# A minibinder against a MarR family regulator

How does a small protein grip a surface where greasy and charged side chains lie side by side? Covering the greasy ones pays, but stripping water from a charge costs energy unless a partner replaces it. That was the problem posed by a largely helical site on our target, a MarR family winged helix-turn-helix transcriptional regulator from Alphaproteobacteria.

The target sequence: MLDLETYVPYFLSSINNALTRKASDTYLEEFGVGIVVWRTISMLAAEPNIPANRICDFVSLDKAAVSRALTTLNDRGLVECEQASERDPRRKNWRLTPAGYVLHDKILAIALRREEQLIAGVDAEDLEVFLRVMRRMRLNVEKI

The starting 77-residue binder: SYEGMTKEEILDAIMKERTVLYADKYARWYLGKDATEEKVEKIKNIVKELLEKYPPEEVFKNVKDITKEIVKEIKKQ

Co-folded model of the target and the binder:
């Protein structure tokens, strides 16, 4: 019998699933933005002027989902692209427009308040250890 | 609203506002049980002063460490 109280993947999935449900409800209601679109916006805010495959790698989503998110955002004037190379005009780098940054930061403010609630009662020393452990496990996943 | 502002002015304002959001987060993070709205606002105002003197991107890059040091100074008092 799998002991869920000492099975690390159980905690990762259960907490993430609960957070994703709450985030999707809030972002969709208030901003009309699903979780895939939010993750795409977040990647572009962190690293502007990147190709779609770089976004796919970071958010761990398939190319079709990211492509649809970029199309939706572009239609709303929230992202724009430019030719990544003069030698290959089909390679495009994406970035947020000023409107895209405004939307991102409105959602960011909510996301940071929710993080504050999630970590309530956890002191800074424990958070630093927790993040160090999480970064190590993120590296280990790539080697499985 | 960002009406009447150039693209560059809008992006600059966004980076400053974002930096202040993270200063708020890290102030509460490092103050812990000592957090009060008064202390958080004091820390945010110090970060806002830094944003007037240094490039916003550089302040943002270092905001976690900057806030940690400001909190250390407040706790010595």
């Amino acid at each position: 019998m799998l002991d869920l109280e000492t099975y690390v993947p159980y905690f990762l999935s259960s907490i993430n699933n609960a957070l994703t449900r709450k985030a999707s409800d809030t972002y969709l209601e208030e901003f009309g933005v699903g979780i895939v679109v939010w993750r795409t916006i977040s990647m572009l805010a962190a690293e502007p002027n990147i190709p779609a495959n770089r976004i796919c790698d970071f958010v761990s989503l398939d190319k079709a989902a990211v492509s649809r998110a970029l199309t939706t955002l572009n239609d709303r004037g929230l992202v724009e692209c430019e030719q990544a190379s003069e030698r290959d005009p089909r390679r495009k780098n994406w970035r947020l427009t000023p409107a895209g940054y405004v939307l991102h930061d409105k959602i960011l403010a909510i996301a940071l308040r929710r993080e504050e609630q999630l970590i309530a009662g956890v002191d800074a020393e424990d958070l630093e250890v927790f993040l160090r452990v999480m970064r190590r496990m993120r590296l280990n996943v790539e080697k499985i | 609203s960002y009406e009447g502002m150039t693209k560059e002015e809008i992006l600059d304002a966004i980076m400053k506002e974002r930096t202040v959001l993270y200063a708020d987060k890290y102030a509460r993070w490092y103050l812990g049980k000592d957090a009060t709205e008064e202390k958080v606002e004091k820390i945010k105002n110090i970060v806002k002063e830094l944003l007037e003197k240094y490039p916003p991107e550089e302040v943002f890059k270092n905001v976690k460490d900057i806030t940690k040091e400001i909190v250390k100074e407040i706790k010595k008092q």

Every structure and binding effect here was inferred by computation, and none was observed. The starting binder met the site mainly through its first helix, and at each step a script applied swaps to the running best.

## 1. K7F+K76A

If tested, K7F+K76A should come out about level with the running best, then the starting design. In the binder's first helix, Lys7 had paired with the target's Glu80 and touched Pro98, but sat near the like-charged Arg95. Phenylalanine shed both the attraction and the repulsion and lay against Pro98 and Tyr101, perhaps an even trade. Position 76, in the third helix, stayed clear of the target. Neither swap was kept.

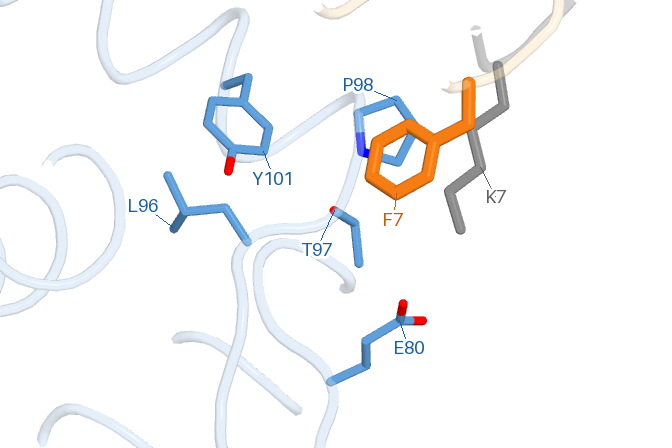
K7F near the target's Glu80, Pro98 and Tyr101, with the old side chain gray, the new one orange and target residues blue. Here and below, any dashes link polar atoms that lie close in one sampled model; the text counts only contacts that most of the models share.

## 2. K7W+R18A+Y22W

Binding with K7W+R18A+Y22W was predicted to worsen sharply. Midway along the first helix, Arg18 had formed a salt bridge with the target's Asp105, while Tyr22 covered Leu108 and Leu112. The variant could not be placed reliably, so lost charge pairing and crowding by the tryptophans remained only guesses.

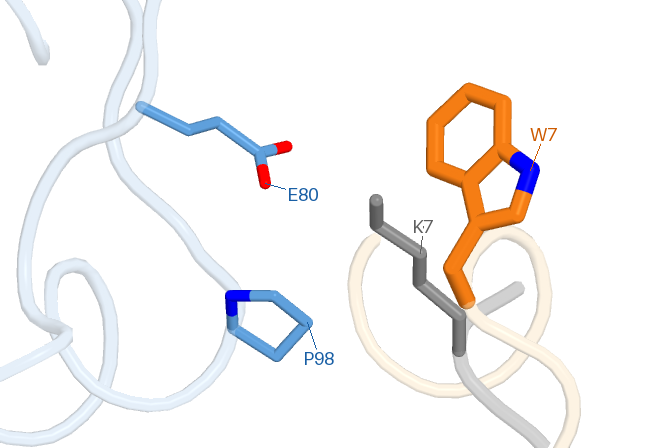
K7W beside the target's Glu80 and Pro98, with the variant laid onto the earlier pose.

## 3. K7V+R18K

With K7V+R18K in place, the binder was expected to underperform the running best. Val7 still touched the target's Pro98 but could not pair with Glu80. Lys18 lay against Leu108 instead of pairing with Asp105, which now had the binder's like-charged Glu17 nearby. Keeping a positive charge, then, had not preserved arginine's contacts.

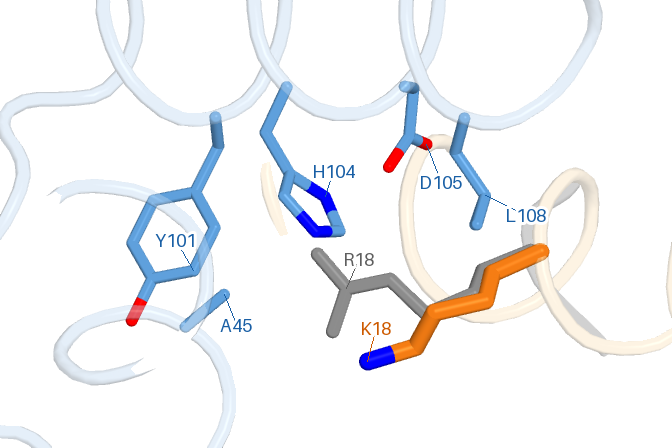
R18K among the target's Tyr101, Asp105 and Leu108.

## 4. I10V+Y22M+Y30F

The computed outcome of I10V+Y22M+Y30F was a greatly destabilized complex. Val10 kept isoleucine's contact with the target's Pro98, but Met22 only grazed Leu108 and Leu112, and Phe30 lost tyrosine's contact with Ala124. Thinner nonpolar coverage was a plausible cause, though no single swap could be blamed.

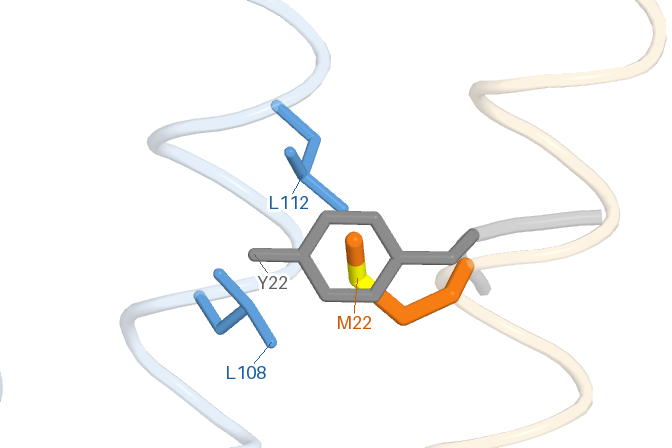
Y22M facing the target's Leu108 and Leu112.

## 5. Y22W+K25R

According to the prediction, Y22W+K25R bound far worse than the running best. Tyr22 had rested on the target's leucines, and Lys25, one turn along, had paired with Glu115. Both swaps kept the general chemistry while adding bulk, but no trustworthy arrangement emerged to show what had changed.

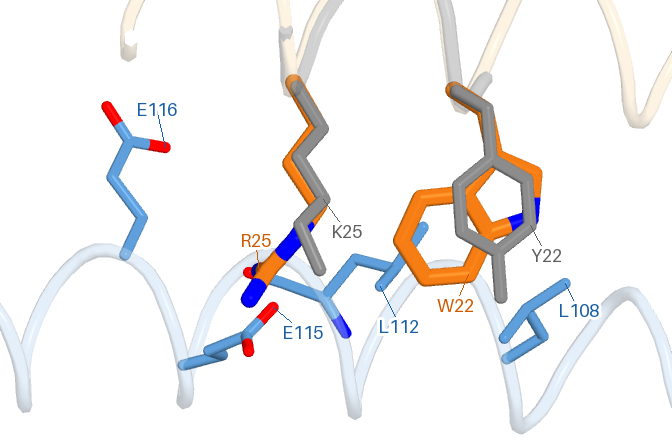
Y22W+K25R near the target's Leu108, Leu112 and Glu115, with the variant laid onto the earlier pose.

## 6. I14G

If tested, I14G should come out ahead of the running best. Ile14 had leaned on the target's Tyr101, whereas glycine merely brushed Asp105. The binder's Lys7 also lost its salt bridge to Glu80, and its Glu17 sat near Asp105. Those contacts hardly explained a gain, but perhaps removing a branched side chain let the helix settle more comfortably. I14G was carried forward.

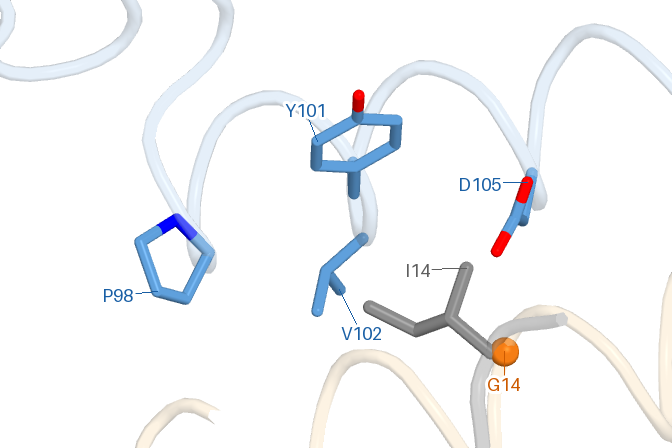
I14G opposite the target's Tyr101 and Asp105.

## 7. R18Y+D24Q

Binding with R18Y+D24Q was predicted to worsen greatly. Arg18 had spanned the target's Tyr101, Asp105 and Leu108. Tyrosine kept Leu108 and reached Ala45, Ala46 and His104, but gave up the Asp105 salt bridge, while Gln24 lost aspartate's pairing with Arg113. The binder's Leu21 and Tyr22 also slipped off Ala109 and Leu112. These losses apparently outweighed the new contacts, including those of the binder's Tyr2.

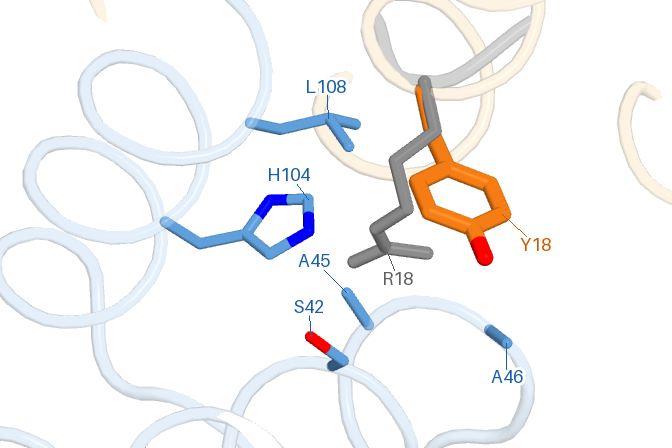
R18Y near the target's Ala45, Ala46, His104 and Leu108, with the old binder laid onto the new pose.

## 8. E17A+Y22R+K25P

With E17A+Y22R+K25P in place, the binder was expected to fall far short of the running best. No dependable pose was found, leaving only chemical reasoning. Ala17 removed a like charge near the target's Asp105, but Arg22 put a charge where tyrosine had covered Leu112. Pro25 could not pair with Glu115 and risked kinking the helix.

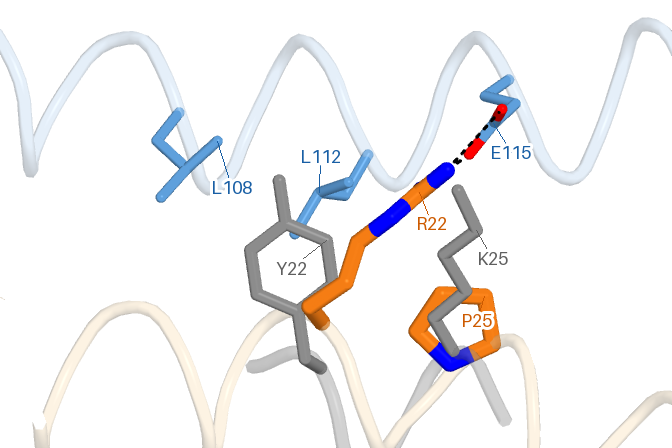
Y22R+K25P near the target's Leu108, Leu112 and Glu115.

## 9. M15L+E17F

The computed outcome of M15L+E17F was a more stable complex. Position 15 made no lasting target contact before or after. At position 17, a glutamate uncomfortably close to the target's Asp105 became a neutral ring resting against it. Relief of repulsion was the natural reading, although Leu15 might have helped within the binder. Both swaps joined Gly14 in the running best.

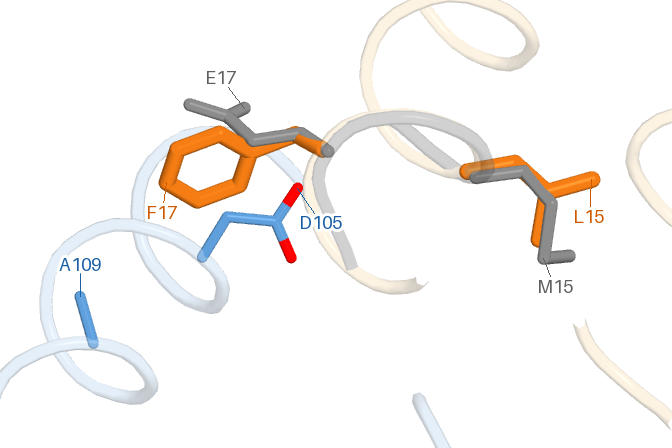
M15L+E17F with the target's Asp105 and Ala109.

## 10. Y2V+K25I

According to the prediction, Y2V+K25I bound worse than the running best. In the binder's opening loop, Tyr2 had rested on the target's Val102, which valine scarcely reached. Ile25 exchanged the Glu115 salt bridge for contact with Leu112, and the binder's Trp29 lost Ala124. The added nonpolar contact seemed not to repay those losses.

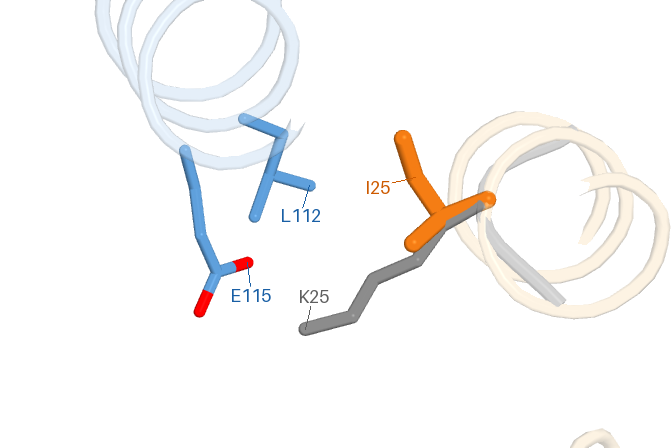
K25I beside the target's Leu112 and Glu115.

## 11. L11R+R18K

If tested, L11R+R18K should come out far behind the running best. Leu11 had nestled against the target's Pro98 and Tyr101, whereas arginine found no stable partner. Lys18 again held only Leu108, losing Tyr101 and Asp105, and the whole binder shifted. A charge at position 11 probably suited that nonpolar patch poorly, but the lysine may have shared the blame.

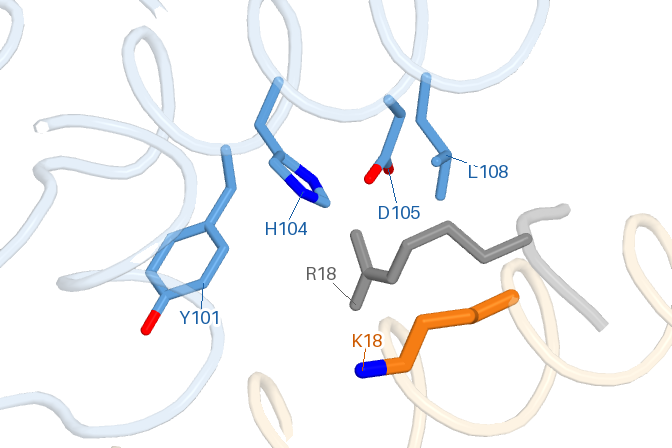
R18K near the target's Tyr101, His104, Asp105 and Leu108.

## 12. I10L+L11Q

Binding with I10L+L11Q was predicted to worsen. Leu10 only skimmed the target's Pro98, where isoleucine had sat firmly, and Gln11 let go of both Pro98 and Tyr101. The binder's Lys7 left Pro98 too. Like arginine, neutral but polar glutamine appeared a poor substitute for leucine on this patch.

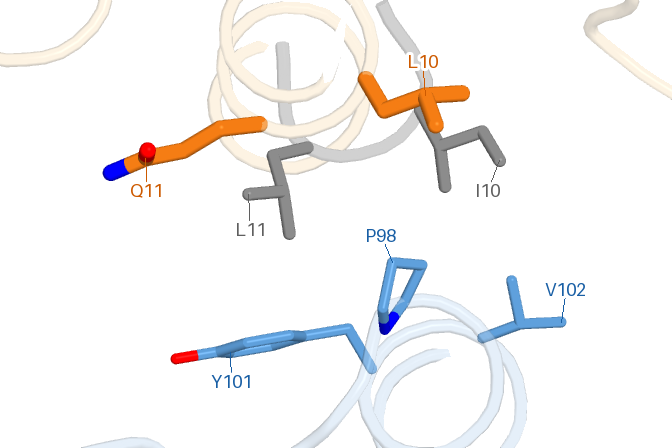
I10L+L11Q facing the target's Pro98, Tyr101 and Val102.

## 13. G14N

With G14N in place, the binder was expected to underperform the running best. Where glycine had hardly touched the target, asparagine met Tyr101 and hydrogen-bonded to Asp105. That looked attractive, but the binder's Arg18 no longer lay against those residues, and its Lys7 left Pro98. Asparagine may have taken up room that its neighbours had used better.

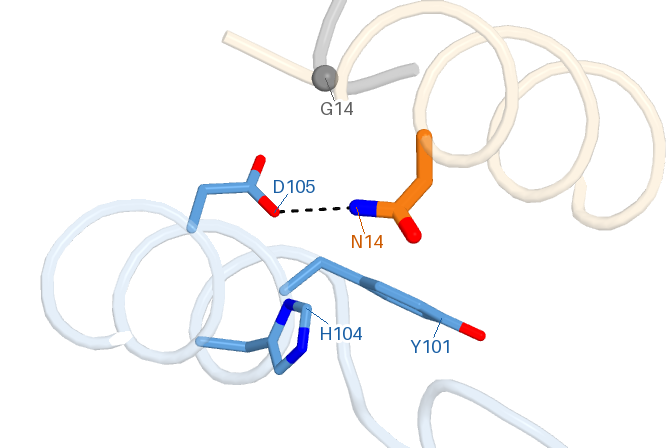
G14N among the target's Tyr101, His104 and Asp105.

## 14. Y2F

The computed outcome of Y2F was a complex of essentially unchanged stability. Phenylalanine lay on the target's Val102 just as tyrosine had, suggesting that the hydroxyl contributed little in this pose. Tyr2 stayed.

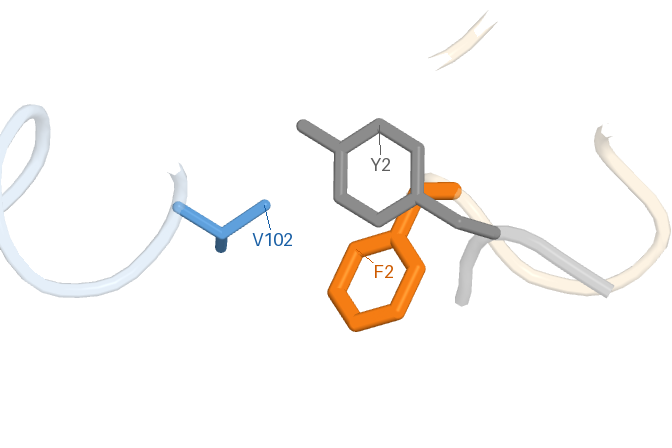
Y2F against the target's Val102.

## 15. K7H+I10A+G14S

According to the prediction, K7H+I10A+G14S bound better than the running best. Lys7 had touched the target's Pro98 while sitting near the like-charged Arg95. Histidine, usually neutral, instead lay against Pro48, Arg95 and Tyr101, hydrogen-bonding to that tyrosine. Ala10 kept Pro98 and added Tyr101, while Ser14 reached Tyr101 and hydrogen-bonded to Asp105.

The binder's Tyr2 also bonded to Asp105, and its Arg18 gave up that salt bridge. Small side chains may have allowed a closer fit, but the credit belonged to the trio, and all three were carried forward.

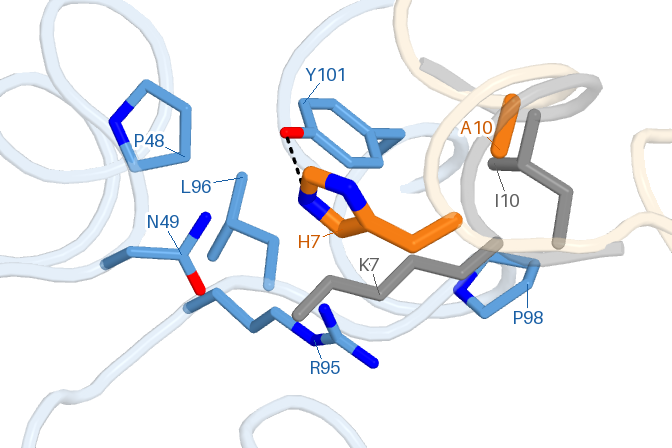
K7H+I10A near the target's Pro48, Arg95, Pro98 and Tyr101, with the old binder laid onto the new pose.

## 16. Y2K

If tested, Y2K should come out roughly level with the running best. Tyr2 had by now covered the target's Pro98, Tyr101, Val102 and Asp105, and lysine abandoned them all. However, the binder's Met5 picked up Pro98 and its Arg18 regained the Asp105 salt bridge, which may have compensated. The swap was not kept.

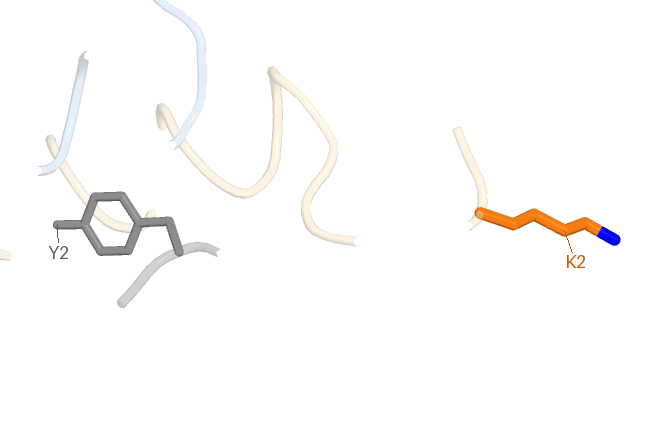
Y2K, with the old binder laid onto the new pose and no target residue close enough to draw.

## 17. Y2K+S14Q+K64F

Binding with Y2K+S14Q+K64F was predicted to worsen sharply. Lys2 again lost tyrosine's contacts. Gln14 kept serine's partners and added the target's Val102, while Phe64, in the third helix, lost lysine's salt bridge to Glu128. The pose shifted, and the binder's His7 lost Pro48, Arg95 and its hydrogen bond to Tyr101. Since Y2K alone had been tolerated, suspicion fell on bulk at 14, the lost charge at 64, or both.

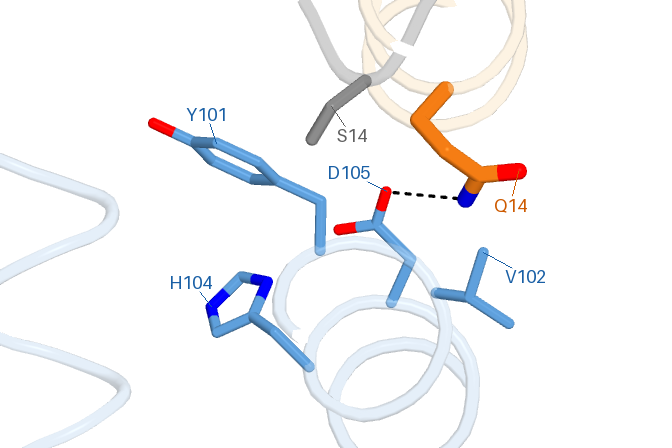
S14Q among the target's Tyr101, Val102, His104 and Asp105.

## 18. L21F

With L21F in place, the binder was expected to roughly match the running best. Leu21 had spanned the target's Leu108, Ala109 and Leu112. Phenylalanine kept only Ala109, but the binder's Tyr22 picked up Leu108, perhaps filling the gap. Leucine stayed.

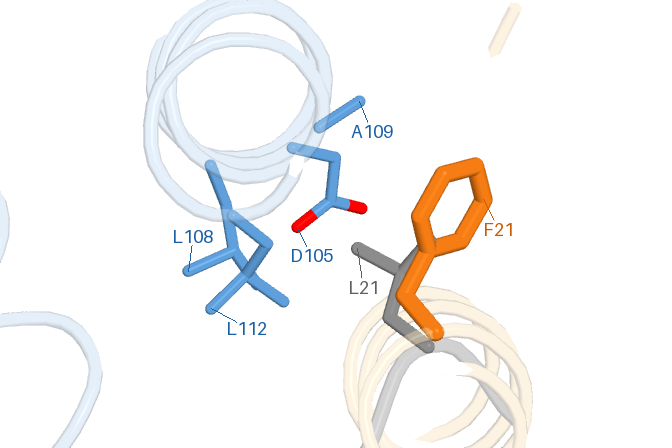
L21F facing the target's Leu108, Ala109 and Leu112.

## What this target wants

The best design was the one from step 15, differing from the start by K7H+I10A+I14S+M15L+E17F. It was predicted to bind far better than the starting binder, with a confidently modelled interface.

Its sequence: SYEGMTHEEALDASLKFRTVLYADKYARWYLGKDATEEKVEKIKNIVKELLEKYPPEEVFKNVKDITKEIVKEIKKQ

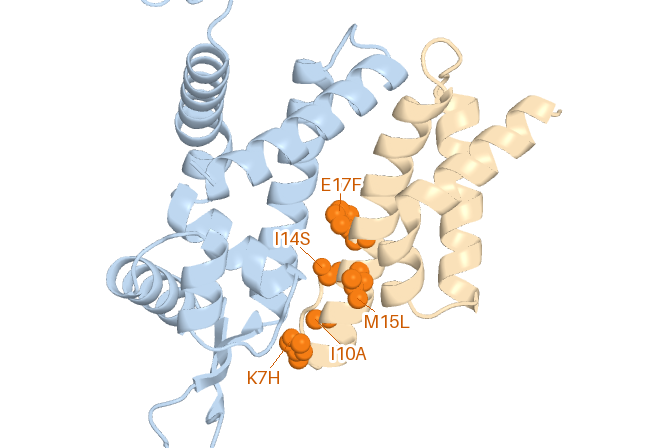
The final complex, with the target pale blue, the binder pale orange and side chains that differ from the start as orange spheres.

Around the target's Pro98, Tyr101 and Asp105, the predictions favored a compact binder face. Position 14 gave the cleanest evidence: glycine beat both isoleucine and asparagine, and serine belonged to the best combination. That combination also placed histidine at 7, alanine at 10 and an uncharged phenylalanine at 17, and it retained a nonpolar leucine at 11.

Further along, the predictions favored keeping Arg18, which finally lay against the target's His104 and Leu108 and hydrogen-bonded to the Ala45 backbone. The binder's Leu21 and Tyr22 covered the patch around Leu112, and its Trp29, never varied, covered Ala124, Leu127 and Leu131. Its Lys25, Arg28 and Lys64 supplied positive partners for the target's Glu115, Glu116 and Glu128, respectively. Positions 2 and 21 tolerated some change.

The predictions argued against bulk at binder position 14, polar side chains at 11 and an acid facing the target's Asp105. Every variant replacing the binder's Arg18, Tyr22 or Lys25 also fell behind, though always alongside other swaps. Overall, they favored covering the greasy patches and pairing the outlying charges, while leaving the helix room to sit close.